The binder, a nanobody, covers a surface of its target made of one face of a helix, a neighbouring patch of strands and several surrounding loops. The target is an immunity protein 63 domain-containing protein from Mycobacteriaceae.

Target sequence: MKSLLEFFLHYLDFLYLDPRYHVTDSTTSGDPTTNASLTLTGPLISLELTNDRGQFGFAIAPTALAESPDNWFRATLIRQYLDDYDETNVVSPDETVAWIRSNRDRIEQLFVEGEAEHSCEELINLAKALAIKYFGPPQG

Starting nanobody: QLQLVESGGGLVQAGGSLRLSCTASGSSYDMGWFRQGPGKEREFVAVIEVRFGNTYYVDSVKGRFTISRDNAKNTLYLQMNSLKSEDTAVYYCAAVDRNDLRKSYWGKGTRVTVSS

Folding the sequences together gives this model.
């Protein structure tokens, strides 16, 4: 939790200083392989920051549909959807946050009422296509 | 290096059920099932993502197959119900490390035969 909070305070000020965003959940327990998570909820999107053994990850959901785990998407998937940026080009966690900061309005627009279900369907289809791609053929 | 070991294949009548298992030596992987039918290319069946447990299925198995994972046992499952002859294939367990998407790992496969 300590390192996750240090990262949160340093990089996520654009969310925690916004009065429309609230910390709504945190975890410090789970199986031995997970360390901590923190969830912020805004009017259109919810964001989860995770620290898994020193590796920070970001997932985003439409707040209206966030009760379903199927509607949570890694930030790198959303970046590939919006910018055609290949997520296999691994970037630092602070670069991912910088992208979220710069593209917050575009991300929120995906998930406005009336669009959120369609956008989730498109993101799910992209995730499925990428999952198939990443497994690839056996190396022979 | 990740080791994947499948089990649970066999001969079953159409309409029957089987449960495939795959043991893995780690917990930081997206995992899935692929199959290769006679004279066909290997095809995607189902995937479960490591972080949020999101599942994806090929349309032909939706509603009949269920992928799940028991993290305490490091075991991936595929519950196959209402089996059809077109489900006859060698089923492969596969894994991808979310930290190195260029690396995939494959089991040796387990044979499933669905007889009419």
């Amino acid at each position: 939790m300590k390192s996750l909070l240090e990262f949160f305070l340093h990089y996520l000020d654009f969310l925690y200083l916004d009065p429309r965003y609230h910390v709504t959940d945190s975890t410090t327990s789970g199986d031995p392989t997970t360390n901590a998570s923190l969830t912020l909820t805004g009017p259109l999107i919810s964001l989860e920051l995770t620290n898994d053994r020193g590796q920070f990850g970001f997932a985003i959901a439409p707040t209206a549909l966030a009760e379903s785990p199927d509607n949570w998407f890694r930030a790198t998937l959303i970046r590939q959807y919006l910018d055609d940026y290949d997520e296999t080009n691994v970037v630092s966690p602070d670069e991912t946050v910088a992208w979220i900061r710069s593209n917050r309005d575009r991300i929120e627009q995906l998930f406005v009422e009336g669009e959120a279900e369609h956008s989730c369907e498109e993101l799910i289809n992209l995730a499925k296509a990428l999952a198939i791609k990443y497994f690839g053929p056996p190396q022979g | 290096q990740l080791q994947l070991v499948e089990s649970g294949g066999g001969l079953v009548q159409a309409g029957g059920s089987l449960r495939l298992s795959c043991t893995a030596s780690g917990s930081s992987y997206d995992m899935g099932w692929f199959r290769q039918g006679p004279g066909k290319e290997r095809e995607f069946v189902a995937v479960i993502e490591v972080r949020f447990g999101n599942t994806y299925y090929v349309d032909s198995v939706k509603g009949r197959f269920t992928i799940s994972r028991d993290n305490a046992k490091n075991t991936l499952y595929l519950q196959m119900n209402s089996l059809k002859s077109e489900d006859t294939a060698v089923y492969y367990c596969a894994a991808v490390d979310r930290n190195d998407l260029r690396k995939s790992y494959w089991g040796k496969g387990t044979r499933v035969t669905v007889s009419s």

Residues are numbered sequentially along each chain, not by an antibody scheme. Every structure and effect on binding described here is predicted by computation, not measured. Each mutant is made from the best design so far and compared with it, and mutations are always in the binder.

## Mutant 1: V96D+R98G

Binder V96 rests against target Y134 and F135, while binder R98 forms a salt bridge with target E87 and lies against the like-charged target R74. The mutant comes out behind in the prediction and is dropped. The binder can no longer be placed reliably. A charge beside two aromatic rings may be costly, and glycine may loosen the loop, but the effects cannot be separated.

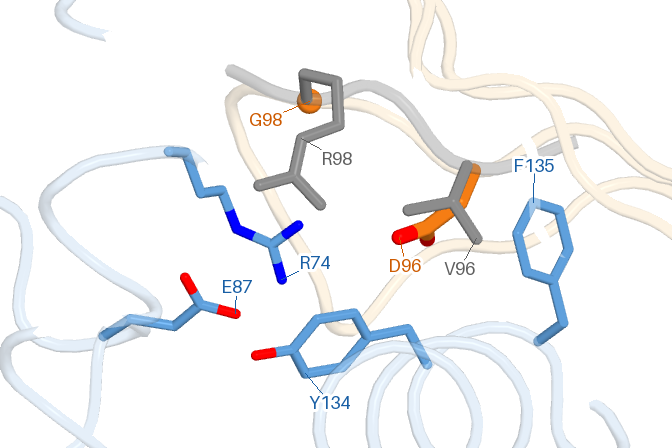
V96D+R98G near target R74, E87, Y134 and F135, with old side chains in gray, new ones in orange and target residues in blue. Throughout, dashed lines are the polar contacts of just the one model drawn; the discussion ignores those that don't recur across predictions.

## Mutant 2: R98Q

This time binder R98, between target E87 and R74, changes alone. The mutation is predicted to be harmless, but brings no gain and is not kept. Glutamine makes no lasting contact, so losing an attraction and a repulsion together may roughly cancel.

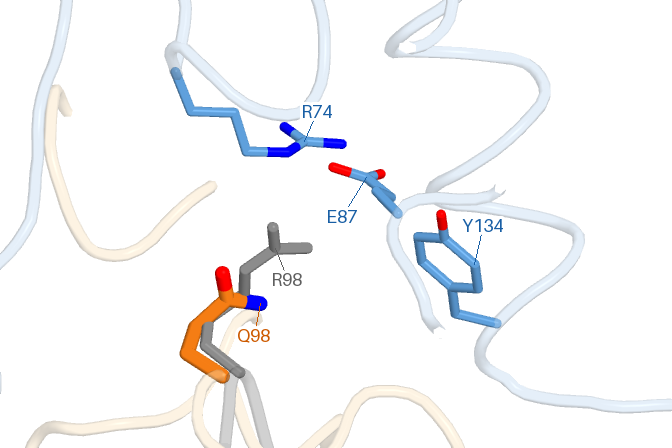
R98Q with target R74, E87 and Y134.

## Mutant 3: S104A

Binder S104 touches target F135 and hydrogen-bonds to its backbone. Alanine comes out ahead in the prediction and is carried forward. It still touches F135 but loses the hydrogen bond, so the contacts do not explain the gain.

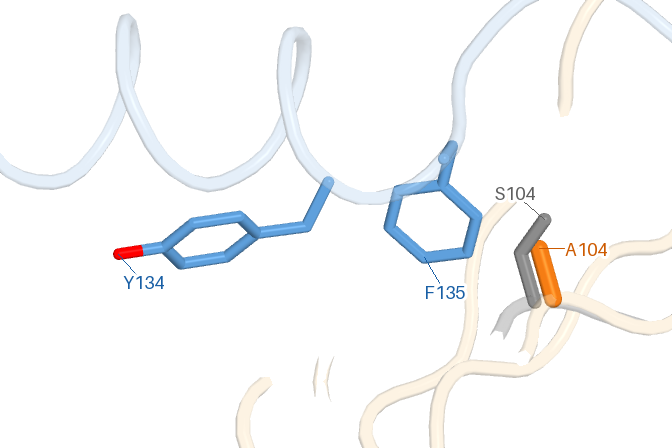
S104A beside target Y134 and F135.

## Mutant 4: D30F+V47T

Binder D30 only grazes target F135, and binder V47 sits against it. The pair is predicted to be helpful, and both mutations join the best design so far. The new F30 meets target A131, Y134 and F135, while T47 keeps valine's contact. Elsewhere, binder R98 gains a hydrogen bond to target Q55 but nears target R53, and binder F52 and Y56 lose some packing. Replacing a charge with a ring at a nonpolar patch plausibly helps, though neither mutation is tested alone.

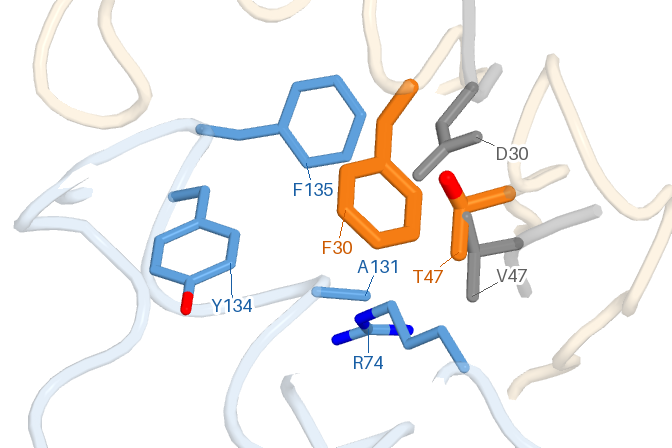
D30F+V47T with target R74, A131, Y134 and F135.

## Mutant 5: Y56W+L101T

Binder Y56 lies on the target helix at A127 and K128, and binder L101 touches target E87, T88 and Y134. The prediction puts this mutant far behind, and it is discarded. No dependable binding arrangement emerges. Tryptophan may fit the helix poorly, threonine may be too short to replace leucine, or both.

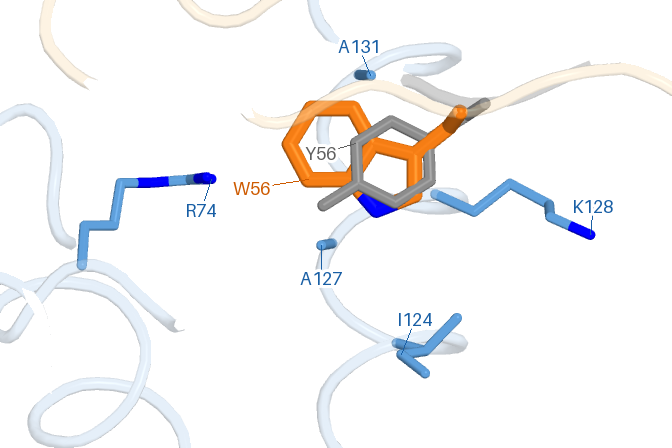
Y56W with target I124, A127, K128 and A131.

## Mutant 6: R51L+A94I

Binder R51 lies across target Q55 and G57, hydrogen-bonding to Q55 and the F56 backbone. Binder A94 touches target F135. Together the mutations are predicted to be harmful, and neither is kept. L51 contacts target D52 and Q55 without hydrogen bonds, and I94 still meets F135. The binder shifts, gaining some contacts and losing others, including its Y57 backbone hydrogen bond to target K128. Either the lost bonds at position 51 or the added bulk at 94 could be responsible.

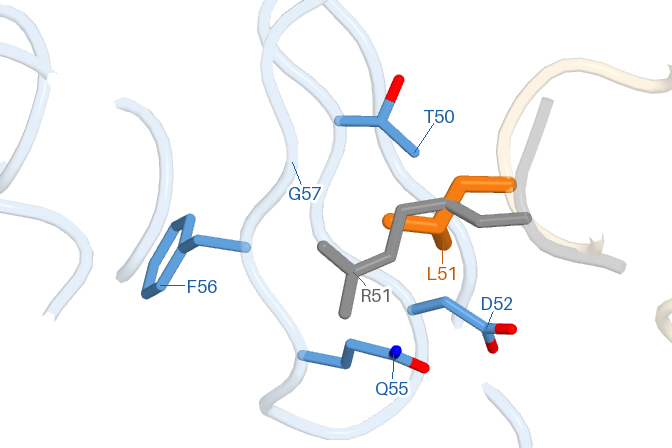
R51L among target T50, D52, Q55, F56 and G57.

## Mutant 7: R51K

Binder R51, on target Q55, F56 and G57, now gives way to another positive residue. Lysine comes out behind in the prediction, so arginine stays. Only the hydrogen bond to the target F56 backbone survives, which suggests that charge alone is not enough and that covering the strand matters.

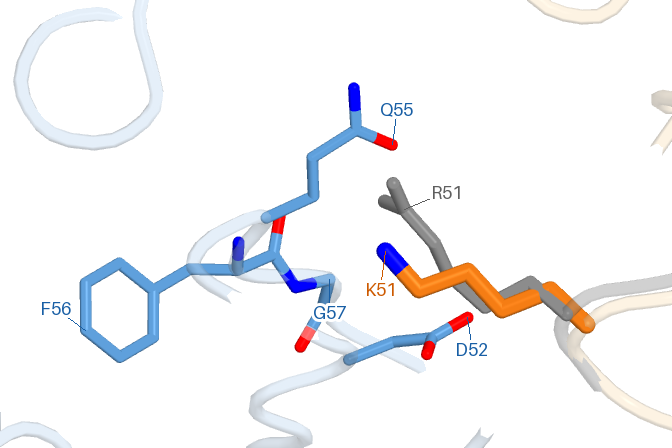
R51K with target D52, Q55, F56 and G57.

## Mutant 8: T47V+N54G

Binder T47 touches target F135, and binder N54 hydrogen-bonds to the backbone of target W72. This combination is predicted to be harmful and is set aside. The restored valine still touches F135, whereas glycine has no stable partner. The missing hydrogen bond is the likelier cause, although valine could contribute.

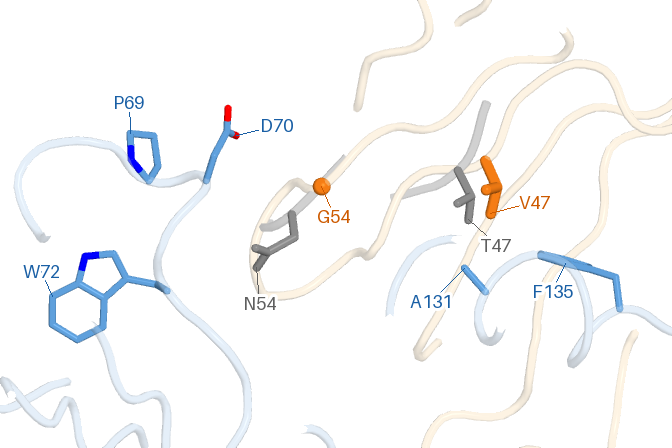
T47V+N54G with target P69, D70, W72, A131 and F135.

## Mutant 9: R51M+A104S

Binder R51 contacts target Q55, F56 and G57, and binder A104 rests on target F135. The mutant comes out far ahead in the prediction and becomes the best design so far. M51 spreads over target T50, D52, Q55, F56 and G57, and S104 regains its hydrogen bond to the F135 backbone. Binder F52 reaches target T50, binder N71 hydrogen-bonds to target N35 and R53, and binder R98 no longer sits close to that arginine.

A flexible, uncharged methionine may follow the strands better than arginine, lysine or branched leucine. Since alanine was earlier favored over serine at 104, methionine seems the likelier source of the gain, but no mutant isolates it.

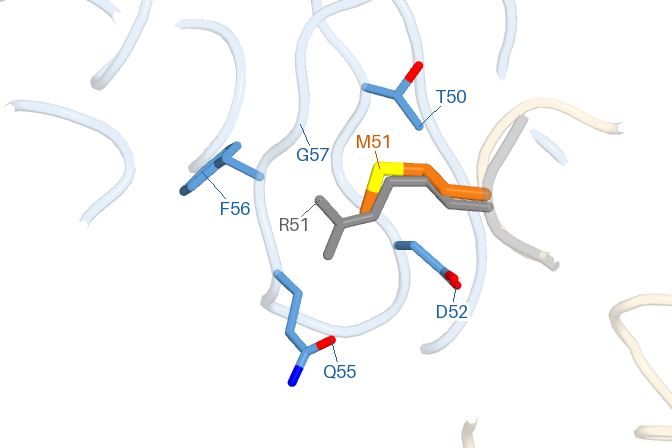
R51M among target T50, D52, Q55, F56 and G57.

## Mutant 10: Y105D

Binder Y105 has no consistent contact with the target. Aspartate comes out level in the prediction and is not adopted. It finds no partner either, which probably explains the tolerance. Elsewhere, binder R98 loses its hydrogen bond to target Q55, and binder K62 is no longer near the like-charged target K128.

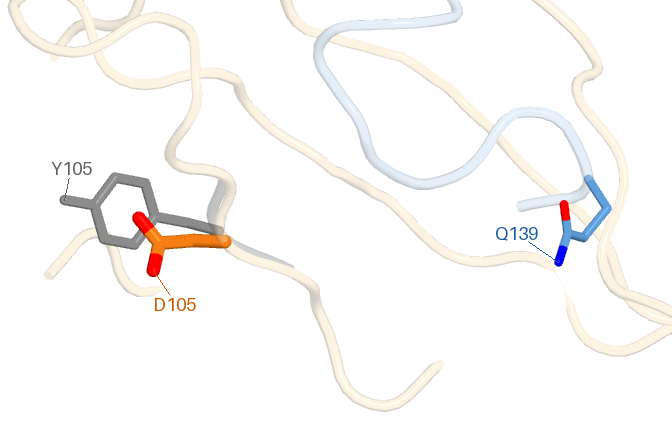
Y105D with target Q139.

## Mutant 11: A94Y

Binder A94 presents only a methyl group to target F135. Tyrosine is predicted to be very harmful, so alanine remains. The binder's placement becomes uncertain, probably because the large ring takes space that F135 needs. The result with isoleucine in mutant 6 fits this reading.

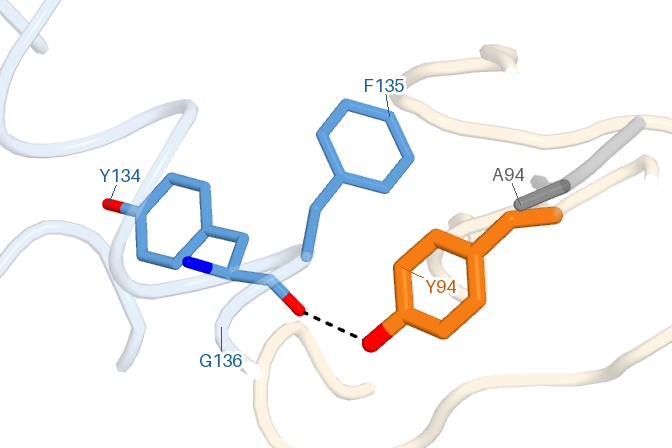
A94Y beside target Y134, F135 and G136.

## Mutant 12: Y56K+K103E

Binder Y56 now covers target A127, K128 and A131, while binder K103 merely brushes target Q139. The pair falls far behind in the prediction and is dropped. No trustworthy model of the complex results. Lysine at 56 removes a ring and may repel target K128, but a role for K103E cannot be excluded.

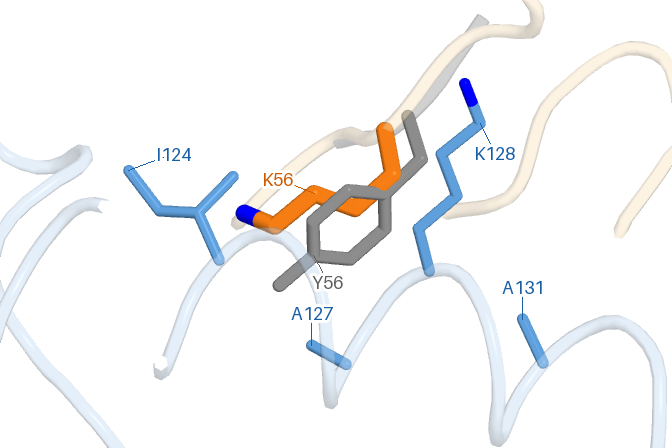
Y56K with target I124, A127, K128 and A131.

## Mutant 13: Y56L

Here binder Y56, on target A127, K128 and A131, changes by itself. Leucine is predicted to be very harmful and is not kept. It holds A127 and K128 but loses A131, and the hydrogen bonds from binder Y57 to target K128 and from binder N71 to target N35 disappear. Being nonpolar is apparently not enough: tyrosine's reach and flat shape may help seat the binder.

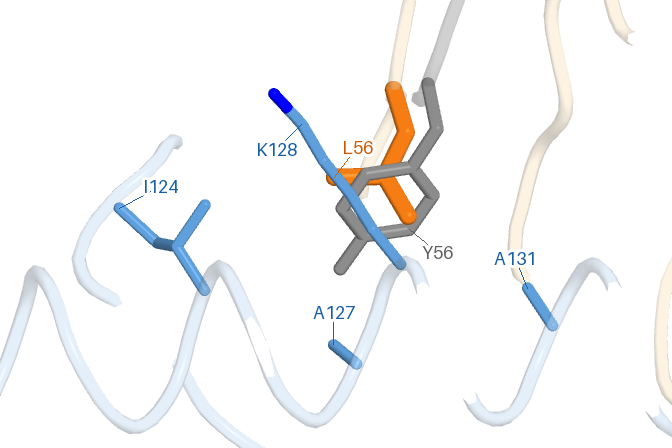
Y56L beside target I124, A127, K128 and A131.

## Mutant 14: T47W+Y56M

Binder T47 meets target F135, close to where binder Y56 covers target A127, K128 and A131. In the prediction this mutant lands far behind, and both mutations are discarded. W47 reaches target A127, A131 and F135, while M56 touches only target I124. Binder Y29, F30 and F44 each lose a contact. Tryptophan seems to take over part of tyrosine's site at the expense of its neighbours, though either mutation could do the damage.

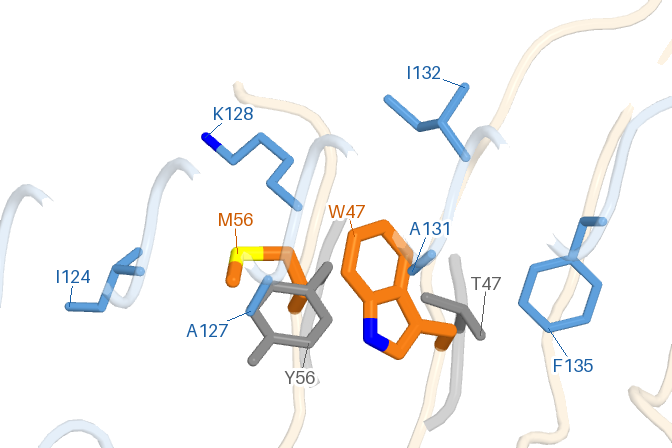
T47W+Y56M with target I124, A127, K128, A131, I132 and F135.

## Mutant 15: N99D

Binder N99 makes only glancing contact with target Q55 and V90. The change is predicted to be harmless, and the best design so far stays as it is. Aspartate just skims V90, so the position is probably too peripheral for the charge to matter.

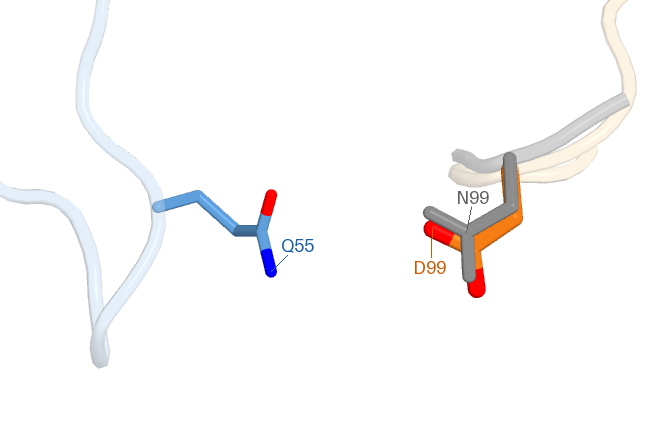
N99D with target Q55.

## Mutant 16: F52N+N54Q

Binder F52 nestles among target T50, G57, F58, A59 and R74, and binder N54 bonds to the target W72 backbone. The mutant comes out far behind in the prediction and is dropped. N52 scarcely reaches target A59 and R74, while Q54 moves to the target P69 backbone and D70. Binder M51 and N71 also lose contacts. Losing the aromatic cover is a plausible cause, and the relocated hydrogen bond may add to it.

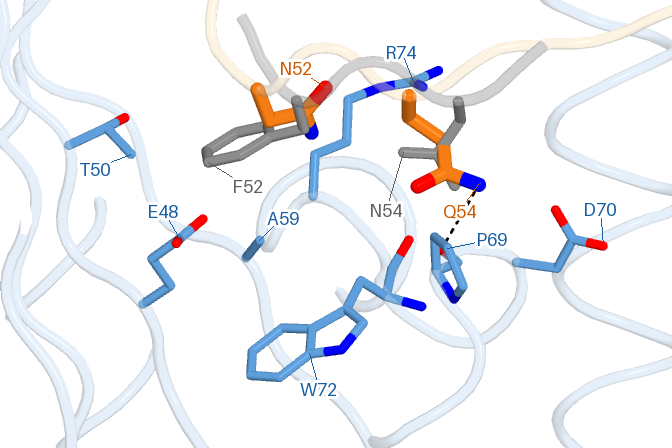
F52N+N54Q with target T50, A59, P69, D70, W72 and R74.

## Mutant 17: G32I

Binder G32, with no side chain, hardly contacts target F135. Isoleucine is predicted to be very harmful, so glycine stays. I32 does press against F135, but binder F30 loses target A131 and Y134, and binder Y29 loses its hydrogen bond to target R74. The added bulk likely displaces more useful contacts.

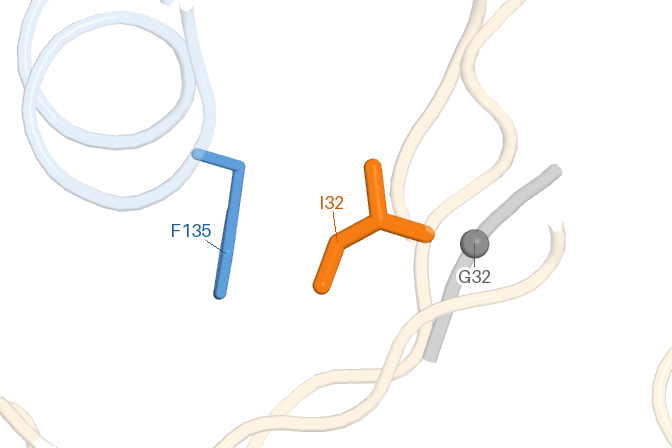
G32I beside target F135.

## The final design

The best design overall is mutant 9, which comes out far ahead of the start in the prediction and has a confidently modelled interface. It carries D30F+V47T+R51M, with position 104 back at its original serine.

Final sequence: QLQLVESGGGLVQAGGSLRLSCTASGSSYFMGWFRQGPGKEREFVATIEVMFGNTYYVDSVKGRFTISRDNAKNTLYLQMNSLKSEDTAVYYCAAVDRNDLRKSYWGKGTRVTVSS

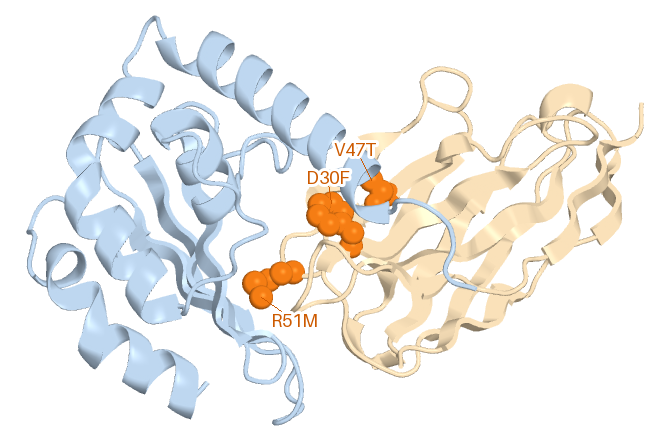
The final complex, with the target in pale blue, the binder in pale orange and the side chains of D30F+V47T+R51M as orange spheres.

## What the target wants from a binder

The predictions favor a largely nonpolar enclosure for target F135, built from binder F30, F34, T47, A94, V96, S104 and W106. The target's ring appears to need room, so binder positions 32 and 94 are best kept small. Along the same helix, binder position 56 favors tyrosine over target A127, K128 and A131: every mutant that replaces it falls far behind, although only leucine is tested alone.

On the target strands, the favored binder has a flexible, uncharged M51 and an aromatic F52, with N54 hydrogen-bonding to the nearby target W72 backbone. Binder positions 98, 99 and 105 tolerate the single changes tried. The predictions argue against bulk at 32 or 94, lysine at 51 and loss of tyrosine at 56. Less certainly, because the evidence comes from paired mutations, they also argue against a charge at 96 and against giving up F52 or N54.